# A minibinder for EutN, mutation by mutation

Our target is the ethanolamine utilization protein EutN from Rhodobacterales, a member of a family of bacterial microcompartment shell proteins. The site lies along one of its strands and takes in neighbouring loops and a short helix.

Here is the target sequence: MHLGKVAGTVTATAKDAKLVGAKLLVTDLVDSKGKVIDPARVAVDTCGAGVGDTVLVVGGSAARMAGGLSTVPVDLAIIAVVDRVSTA

And here is our starting binder, 92 residues long: SNIKEIRIITEEKNGKVNIILIVTINEPPIGRVMARLVDIALEKNKKLLKELKTMTLEVYDKKGRFLTRVRMAGGALAAGLHHDILRMVFDQ

Predicted starting complex, target first:
């Protein structure tokens, strides 16, 4: 499970109904201090993330169990959005 | 106890359900305690689990000031991943 920062969106023009239903976000994987450790990973959004959001990302079996990956050629899923105040 | 008050709000939009768990704390939150609150909320809303799009945990301090919001995917909750999510958010 990784922290991420959503950096952008992916627009797909496929006419396959399964691909039209998928939301893909360009996501930088970050450490606990917000430093980018793996930039520009493509992840399926499963919880309504947007550009600028801090997210949690899973891959492999966890991403498949969360139900995000069956219709698209990606191995990462965004499963949570986190918003917090940095003080106190 | 660390918990002062708990409120649960259920919202339905376009045939999908969002649950908001609003928690006011007396002391800094612990990931395991937050995950247990989510488990209780899921059990009370078990019939809605198939329709569940997201569950959001909103945490406030005892003075009512906002601290943290975690919006979790319904699929992640069904897979039990909320325990790892909440430990990563609160125990780091």
């Amino acid at each position: 499970m990784h922290l991420g920062k959503v950096a952008g969106t992916v627009t797909a023009t496929a006419k396959d109904a399964k691909l039209v239903g998928a939301k893909l976000l360009v996501t930088d994987l970050v450490d606990s201090k917000g430093k980018v450790i793996d930039p520009a990973r493509v992840a399926v959004d499963t919880c309504g993330a947007g550009v600028g959001d801090t997210v949690l990302v899973v891959g492999g079996s966890a991403a498949r169990m969360a139900g995000g990956l069956s219709t698209v050629p990606v191995d990462l899923a965004i499963i949570a959005v986190v918003d917090r105040v940095s003080t106190a | 106890s660390n918990i002062k008050e708990i409120r649960i709000i259920t919202e339905e939009k376009n045939g999908k359900v969002n649950i908001i768990l609003i928690v006011t704390i007396n002391e800094p939150p612990i990931g395991r305690v937050m995950a247990r609150l989510v488990d209780i909320a899921l059990e009370k809303n078990k019939k809605l689990l198939k329709e569940l799009k997201t569950m959001t945990l909103e945490v406030y301090d005892k003075k009512g000031r906002f601290l943290t919001r975690v919006r979790m995917a319904g699929g992640a909750l069904a897979a039990g991943l909320h325990h790892d999510i909440l430990r990563m958010v609160f125990d780091q």

Every structure and every verdict on binding that follows comes from computation, and none from experiment.

The binder lays its fourth strand alongside the target's strand from Ile79 to Arg84, while its third helix covers the target's Met1, Leu3 and Leu56. In each round, a script mutates the best design so far, which we call the parent. Mutations are always in the binder.

## Round 1: D84E

We begin with D84E, which is predicted to be affinity-neutral. The binder's Asp84, in the third helix, rests against the target's Met1, and the longer glutamate does the same with the same charge. Binder Met88 loses touch with the target's His2 and Leu3, at no apparent cost. We keep the parent.

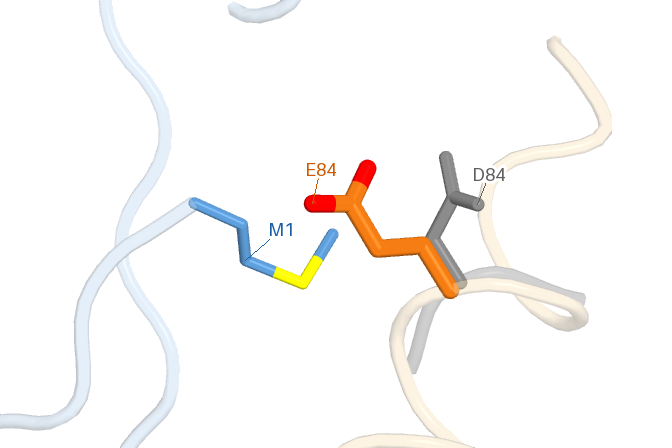
D84E beside the target's Met1, with the old side chain in gray, the new one in orange and target residues in blue. Only one of the repeated predictions is pictured each time, with dashes for its possible hydrogen bonds; the text counts only contacts that most of the models share.

## Round 2: V89Y

With V89Y, predicted affinity sinks far below the parent's. Val89, in the same helix, sits against the target's Val82, and its backbone hydrogen-bonds to the target's Arg84. With tyrosine, the complex cannot be modelled reliably, so we have no new contacts to read. Plausibly the ring is too large for this space. Valine stays.

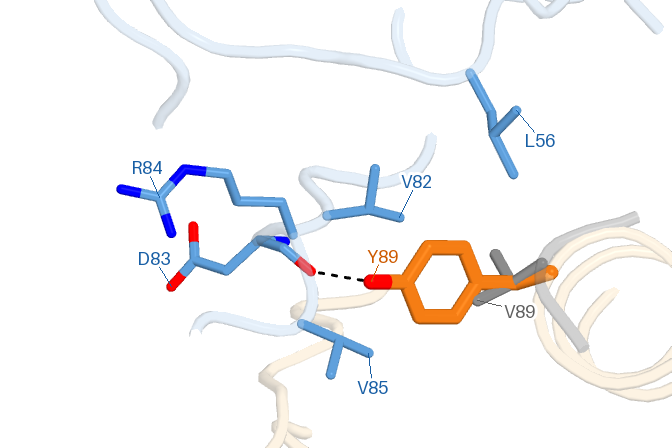
V89Y with the target's Leu56 and Val82 through Val85.

## Round 3: M88K

For M88K, the computed strength of binding persists. Met88 lies across the target's Met1, His2, Leu3 and Leu56, whereas lysine only grazes Met1, Leu3 and Leu56. So this broad contact seems dispensable, perhaps because the lysine's charge can reach water. With nothing gained, the parent stands.

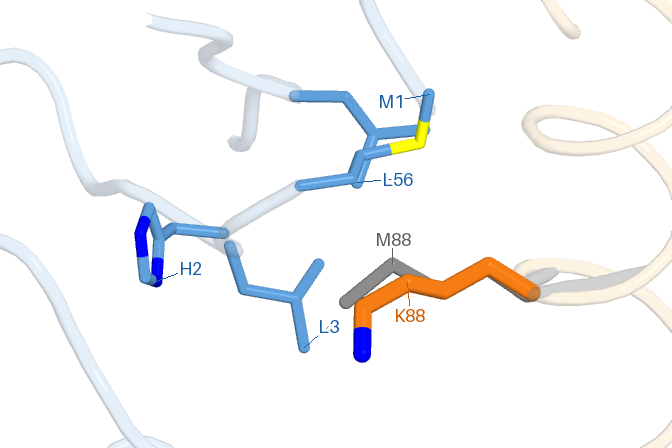
M88K with the target's Met1, His2, Leu3 and Leu56.

## Round 4: T68K and R69E

Together, T68K and R69E are predicted to reduce affinity. In the parent's fourth strand, Thr68 touches the target's Arg84, and Arg69 forms both a backbone hydrogen bond and a salt bridge with the target's Asp83. Now Lys68 takes over the bridge to Asp83, while Glu69 keeps the backbone pairing and bridges to Arg84.

The charges find partners, but binder Phe66 leaves the target's Asp83 and Val85, and binder Leu67 loses its backbone bond to Val85. That fraying may explain the drop, though we cannot assign it to either mutation. Both are discarded.

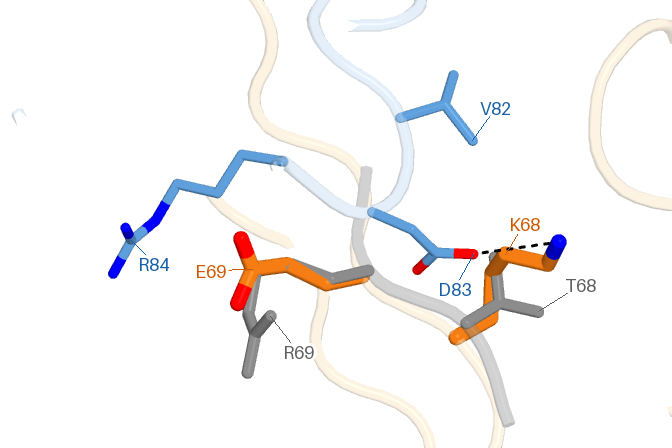
T68K and R69E with the target's Val82, Asp83 and Arg84.

## Round 5: I85W

The I85W variant's modelled affinity falls far below the parent's. Ile85 points from the third helix into a hydrophobic patch formed by the target's Met1, Leu56, Ile79 and Ala80. Tryptophan yields no trustworthy placement of the binder. It is hydrophobic too, but probably cannot fit where isoleucine does. We keep isoleucine.

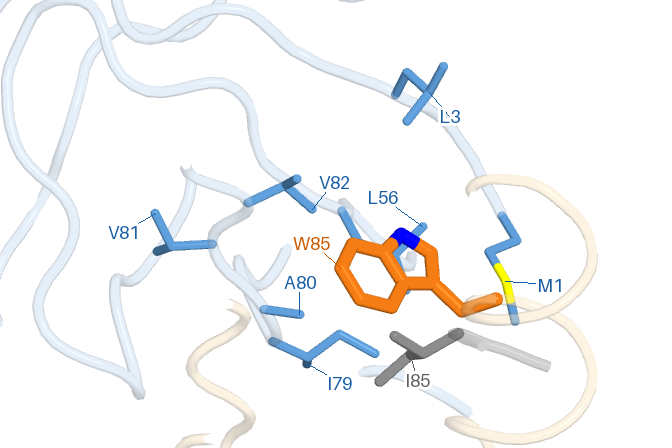
I85W with the target's Met1, Leu3, Leu56 and Ile79 through Val82.

## Round 6: M72F

For M72F, the predicted strength of binding shrinks. Met72, in the fourth strand, only brushes the target's Cys47, Ile79 and Ala80. Phenylalanine brushes Cys47 and Ile79, and binder Val70 gains contact with the target's Val82. These small shifts don't explain the decline. The parent is retained.

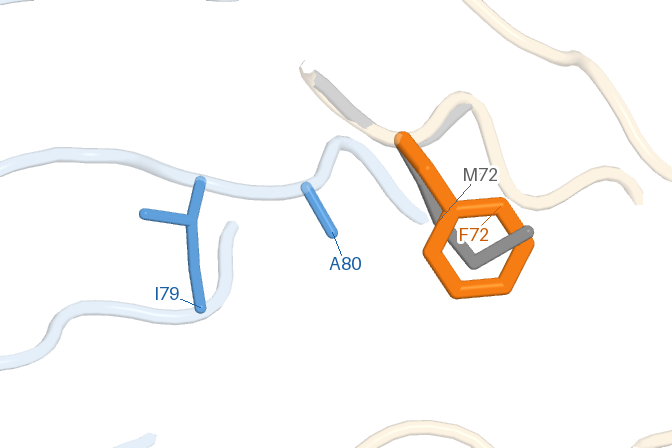
M72F with the target's Ile79 and Ala80.

## Round 7: I85D

I85D is predicted to be strongly affinity-reducing. As with tryptophan, no dependable complex emerges. Aspartate is small, so bulk is an unlikely cause here. It replaces isoleucine's contacts with the target's Met1, Leu56, Ile79 and Ala80 by presenting a charge to a greasy surface, where shedding water would be costly. Ile85 stays.

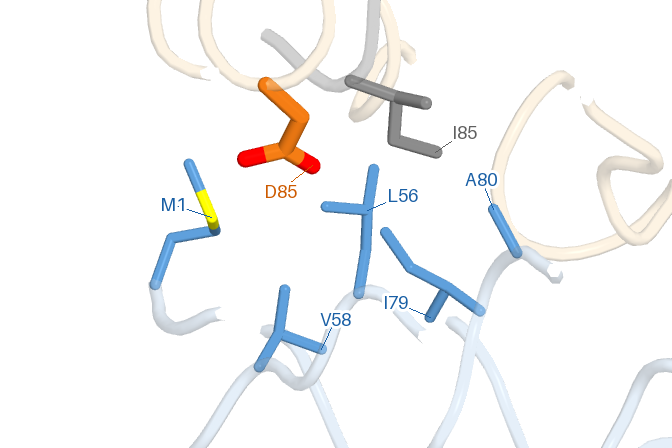
I85D with the target's Met1, Leu56, Val58, Ile79 and Ala80.

## Round 8: L67F

The L67F variant's predicted affinity stays about level with the parent's. Leu67, early in the fourth strand, makes a backbone hydrogen bond with the target's Val85. Phenylalanine loses that bond and just skims the target's Arg84 and Val85, while binder Phe66 gains contact with Arg84. The changes may offset each other, and we keep the parent.

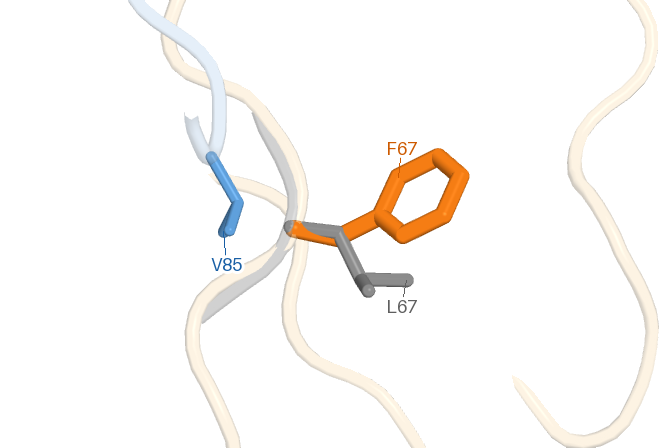
L67F beside the target's Val85.

## Round 9: R71E

For R71E, binding is expected to weaken. Arg71, in the fourth strand, pairs its backbone with the target's Val81 and lays its side chain against that residue. It also hydrogen-bonds to the backbone of the target's Cys47 and Gly48.

Glutamate keeps only the backbone pairing. It cannot donate hydrogen bonds to that loop, and it no longer covers Val81, so either loss could matter, as could the reversed charge. Arginine stays.

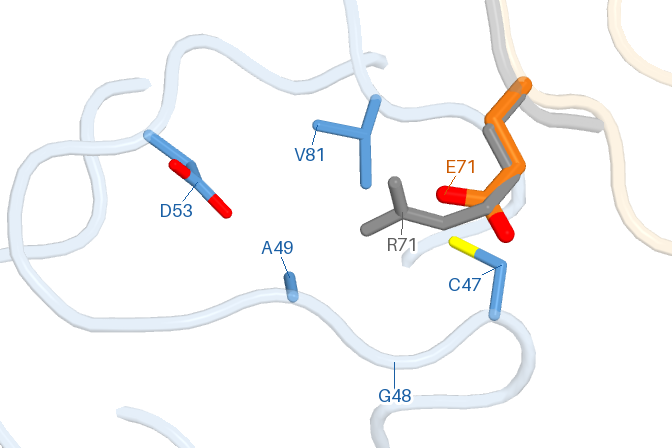
R71E with the target's Cys47, Gly48, Ala49, Asp53 and Val81.

## Round 10: R71K

R71K comes out as affinity-neutral in the prediction. Lysine reproduces arginine's bonds to the target's Cys47 and Gly48, along with both the backbone pairing and the side-chain contact at Val81. A long carbon chain with a positive tip appears to do the same job. The parent is unchanged.

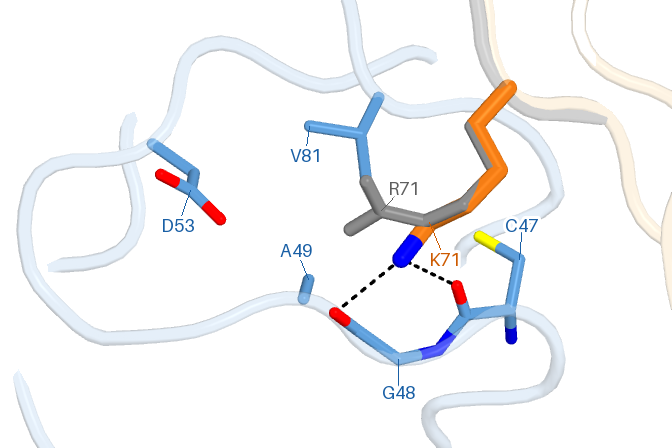
R71K with the target's Cys47, Gly48, Ala49, Asp53 and Val81.

## Round 11: R71W and A79M

With R71W and A79M, computed affinity slips below the parent's. Trp71 keeps its contacts with the target's Val81 and touches Asp83, but gives up the bonds to Cys47 and Gly48. In the binder's second helix, Ala79 touches the target's Met65, and methionine extends that to Ala66. Binder Met88 loses the target's Leu3.

The extra bulk brings new contacts without a benefit, and either mutation could be responsible. Neither goes forward.

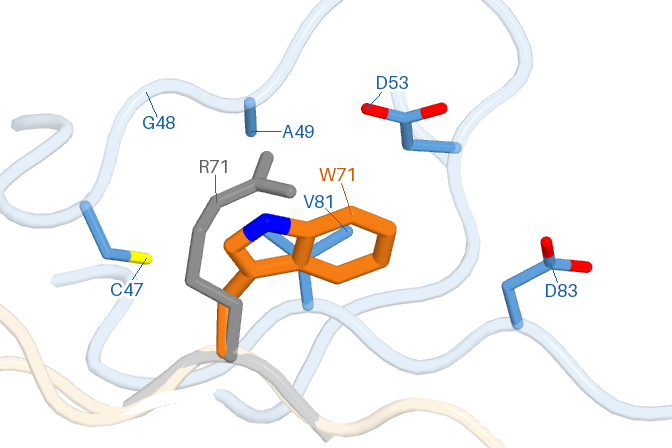
R71W with the target's Cys47 through Ala49, Asp53, Val81 and Asp83.

## Round 12: R71Q and A73L

For R71Q with A73L, the modelled strength of binding declines. Gln71, like glutamate, retains only the backbone pairing with the target's Val81. Further along the strand, Ala73 nestles against the target's Thr46 and Ile79 and pairs with the backbone of Ile79. Leucine keeps the Ile79 interactions but trades Thr46 for Cys47, and binder Met88 again loses the target's Leu3.

The resemblance to glutamate is suggestive, but leucine may contribute too. We keep the parent.

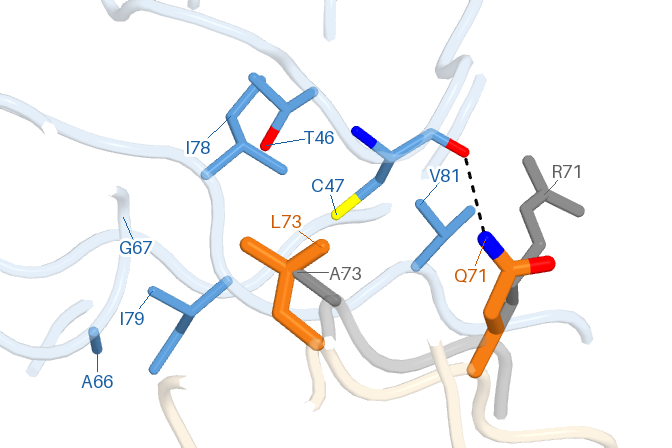
R71Q and A73L with the target's Thr46, Cys47, Ala66, Ile79 and Val81.

## Round 13: A76V and I85M

A76V with I85M is predicted to reduce affinity sharply. Val76, in the second helix, touches the target's Ile79 as alanine did, and Met85 meets the same hydrophobic patch as isoleucine. The losses appear nearby: binder Ala73 and Leu81 no longer rest against Ile79, and binder Asp84 leaves the target's Met1.

One or both new side chains may hold the surrounding surface away from the target. The pair is dropped.

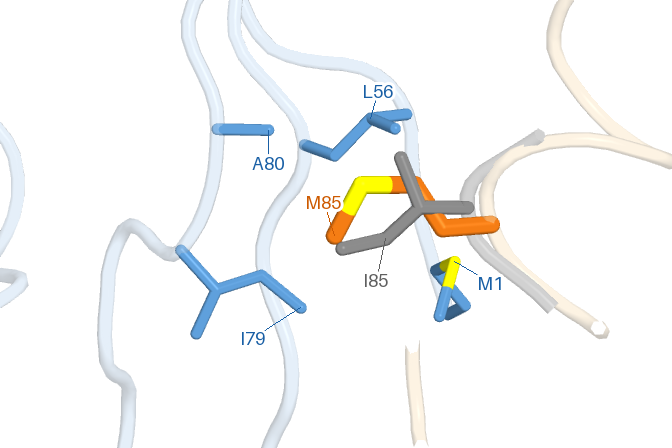
I85M with the target's Met1, Leu56, Ile79 and Ala80.

## Round 14: R71I

The R71I variant's affinity is expected to roughly match the parent's. Isoleucine has no charge and loses the bonds to the target's Cys47 and Gly48, yet it keeps the backbone pairing and side-chain contact with Val81.

So those loop bonds appear optional. Among the single mutations here, the tolerated ones cover Val81 and glutamate does not. Tryptophan covers it too and fares worse, but it is bulkier and comes with a second mutation. We stay with arginine.

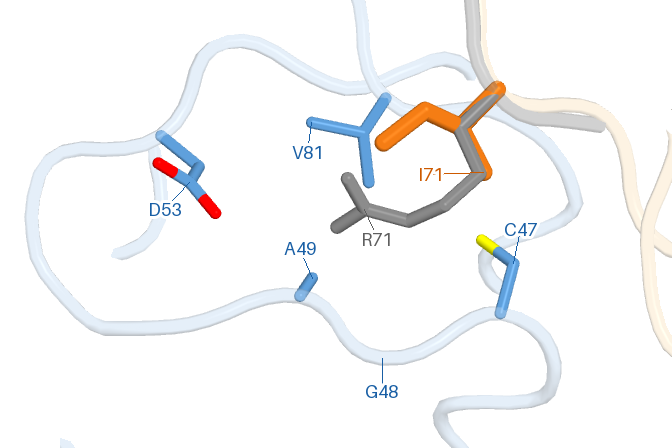
R71I with the target's Cys47, Gly48, Ala49, Asp53 and Val81.

## Round 15: T54L and I85F

For T54L with I85F, the predicted strength of binding drops steeply. Leu54, in the third strand, touches the target's Cys47 as threonine did. Phe85 keeps the target's Leu56 and Ala80 but exchanges Met1 and Ile79 for Val82.

Binder Arg71 gains salt bridges to the target's Asp53 and Asp83 and loses its bond to Cys47. Binder Phe66 and Ala73 lose the target's Asp83 and Thr46, respectively. A ring that unsettles the interface would fit the other results at position 85, though we cannot clear Leu54. Neither is kept.

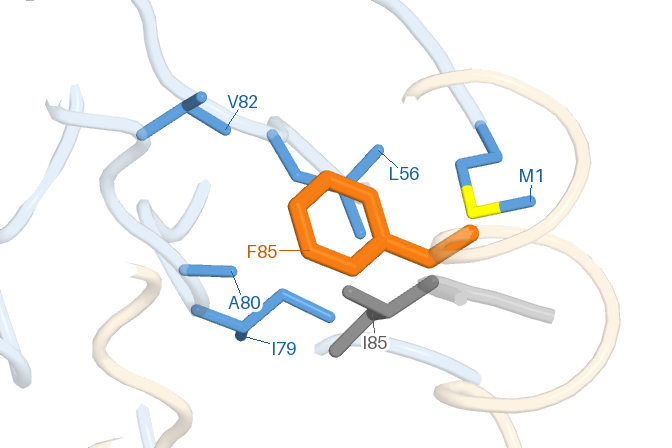
I85F with the target's Met1, Leu56, Ile79, Ala80 and Val82.

## Round 16: E5R

E5R is predicted to enhance affinity. Position 5 lies in the binder's first strand, and neither glutamate nor arginine makes a steady contact with the target. The contacts therefore don't explain the gain, which might come from the binder's overall charge or its own fold. This variant becomes the parent.

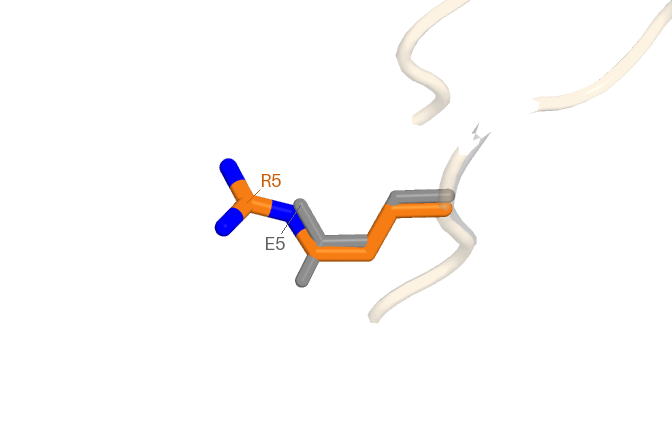
E5R, with no target residue near enough to be drawn.

## Round 17: T24I and I40E

With T24I and I40E, predicted affinity rises above that of the new parent. Position 24 is in the second strand and position 40 in the first helix, and neither has a lasting target contact before or after.

Isoleucine generally suits strands and glutamate suits exposed helices, so the fold may benefit. That is an inference, and we cannot divide the credit. Both mutations join E5R in the parent.

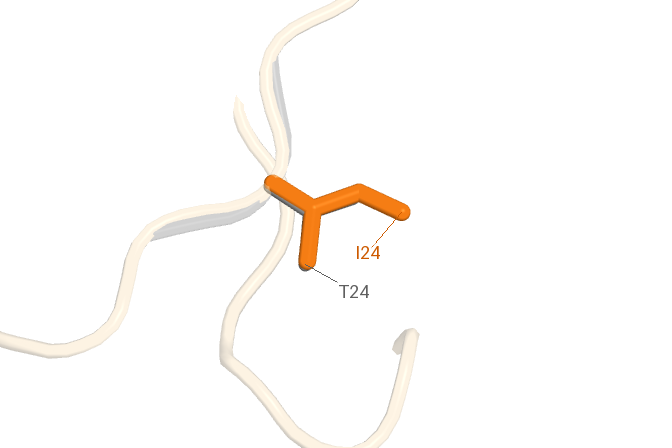
T24I, with no target residue close enough to appear.

## Round 18: L67V and A76L

For L67V with A76L, the computed strength of binding shrinks. Val67 preserves the backbone bond to the target's Val85, and binder Phe66 gains the target's Arg84. Leu76 keeps alanine's contact with the target's Ile79 and reaches Ala66.

However, binder Leu81 leaves Ile79 and binder Asp84 leaves the target's Met1, just as in the A76V pair. This suggests crowding at position 76, although it is never changed alone. We keep the parent.

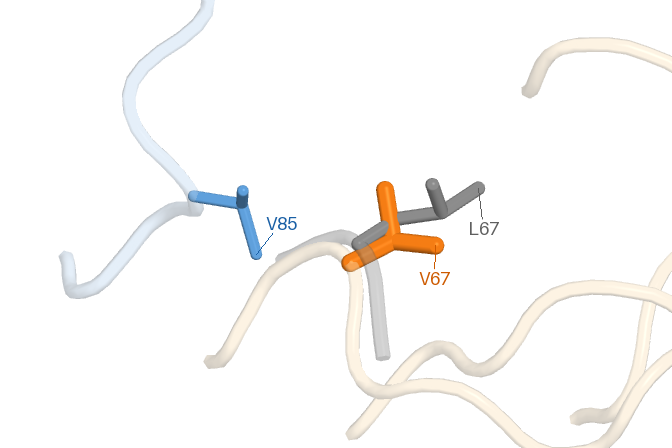
L67V beside the target's Val85.

## The resulting design

The best design carries E5R, T24I and I40E: SNIKRIRIITEEKNGKVNIILIVIINEPPIGRVMARLVDEALEKNKKLLKELKTMTLEVYDKKGRFLTRVRMAGGALAAGLHHDILRMVFDQ

Its predicted binding is far better than the start's, and its interface is modelled with confidence. The contacts are much as before, except that binder Leu81 also touches the target's Ala62, and binder Thr54 no longer has a steady contact with the target's Cys47.

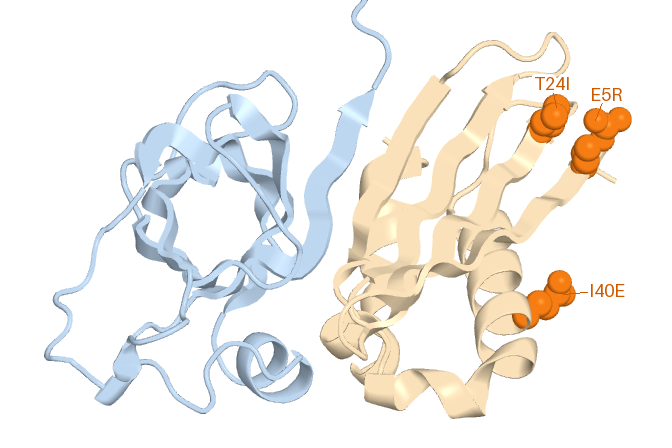
The whole final complex, with the target in pale blue, the binder in pale orange and side chains that differ from the start as orange spheres.

## What EutN wants from a binder

The predictions favor a strand that pairs with the target's Ile79, Val81, Asp83 and Val85, here through binder positions 73, 71, 69 and 67. At position 71, they favor a side chain that covers Val81, whether arginine, lysine or isoleucine, over glutamate. Thr68 with Arg69 is preferred to the lysine and glutamate pair, and methionine is preferred to phenylalanine at 72.

Beside that strand, they favor compact hydrophobic side chains: Ile85 against the target's Met1, Leu56, Ile79 and Ala80, and Val89 against Val82. Avoid aromatic bulk at either position and a negative charge at 85. Alanine looks safest at binder positions 73, 76 and 79, though that evidence comes only from paired mutations. Positions 67, 84 and 88 allow some latitude.

Finally, the predicted gains all come from positions without steady target contact. Here the models favor preserving the fit at the interface while tuning the rest of the binder.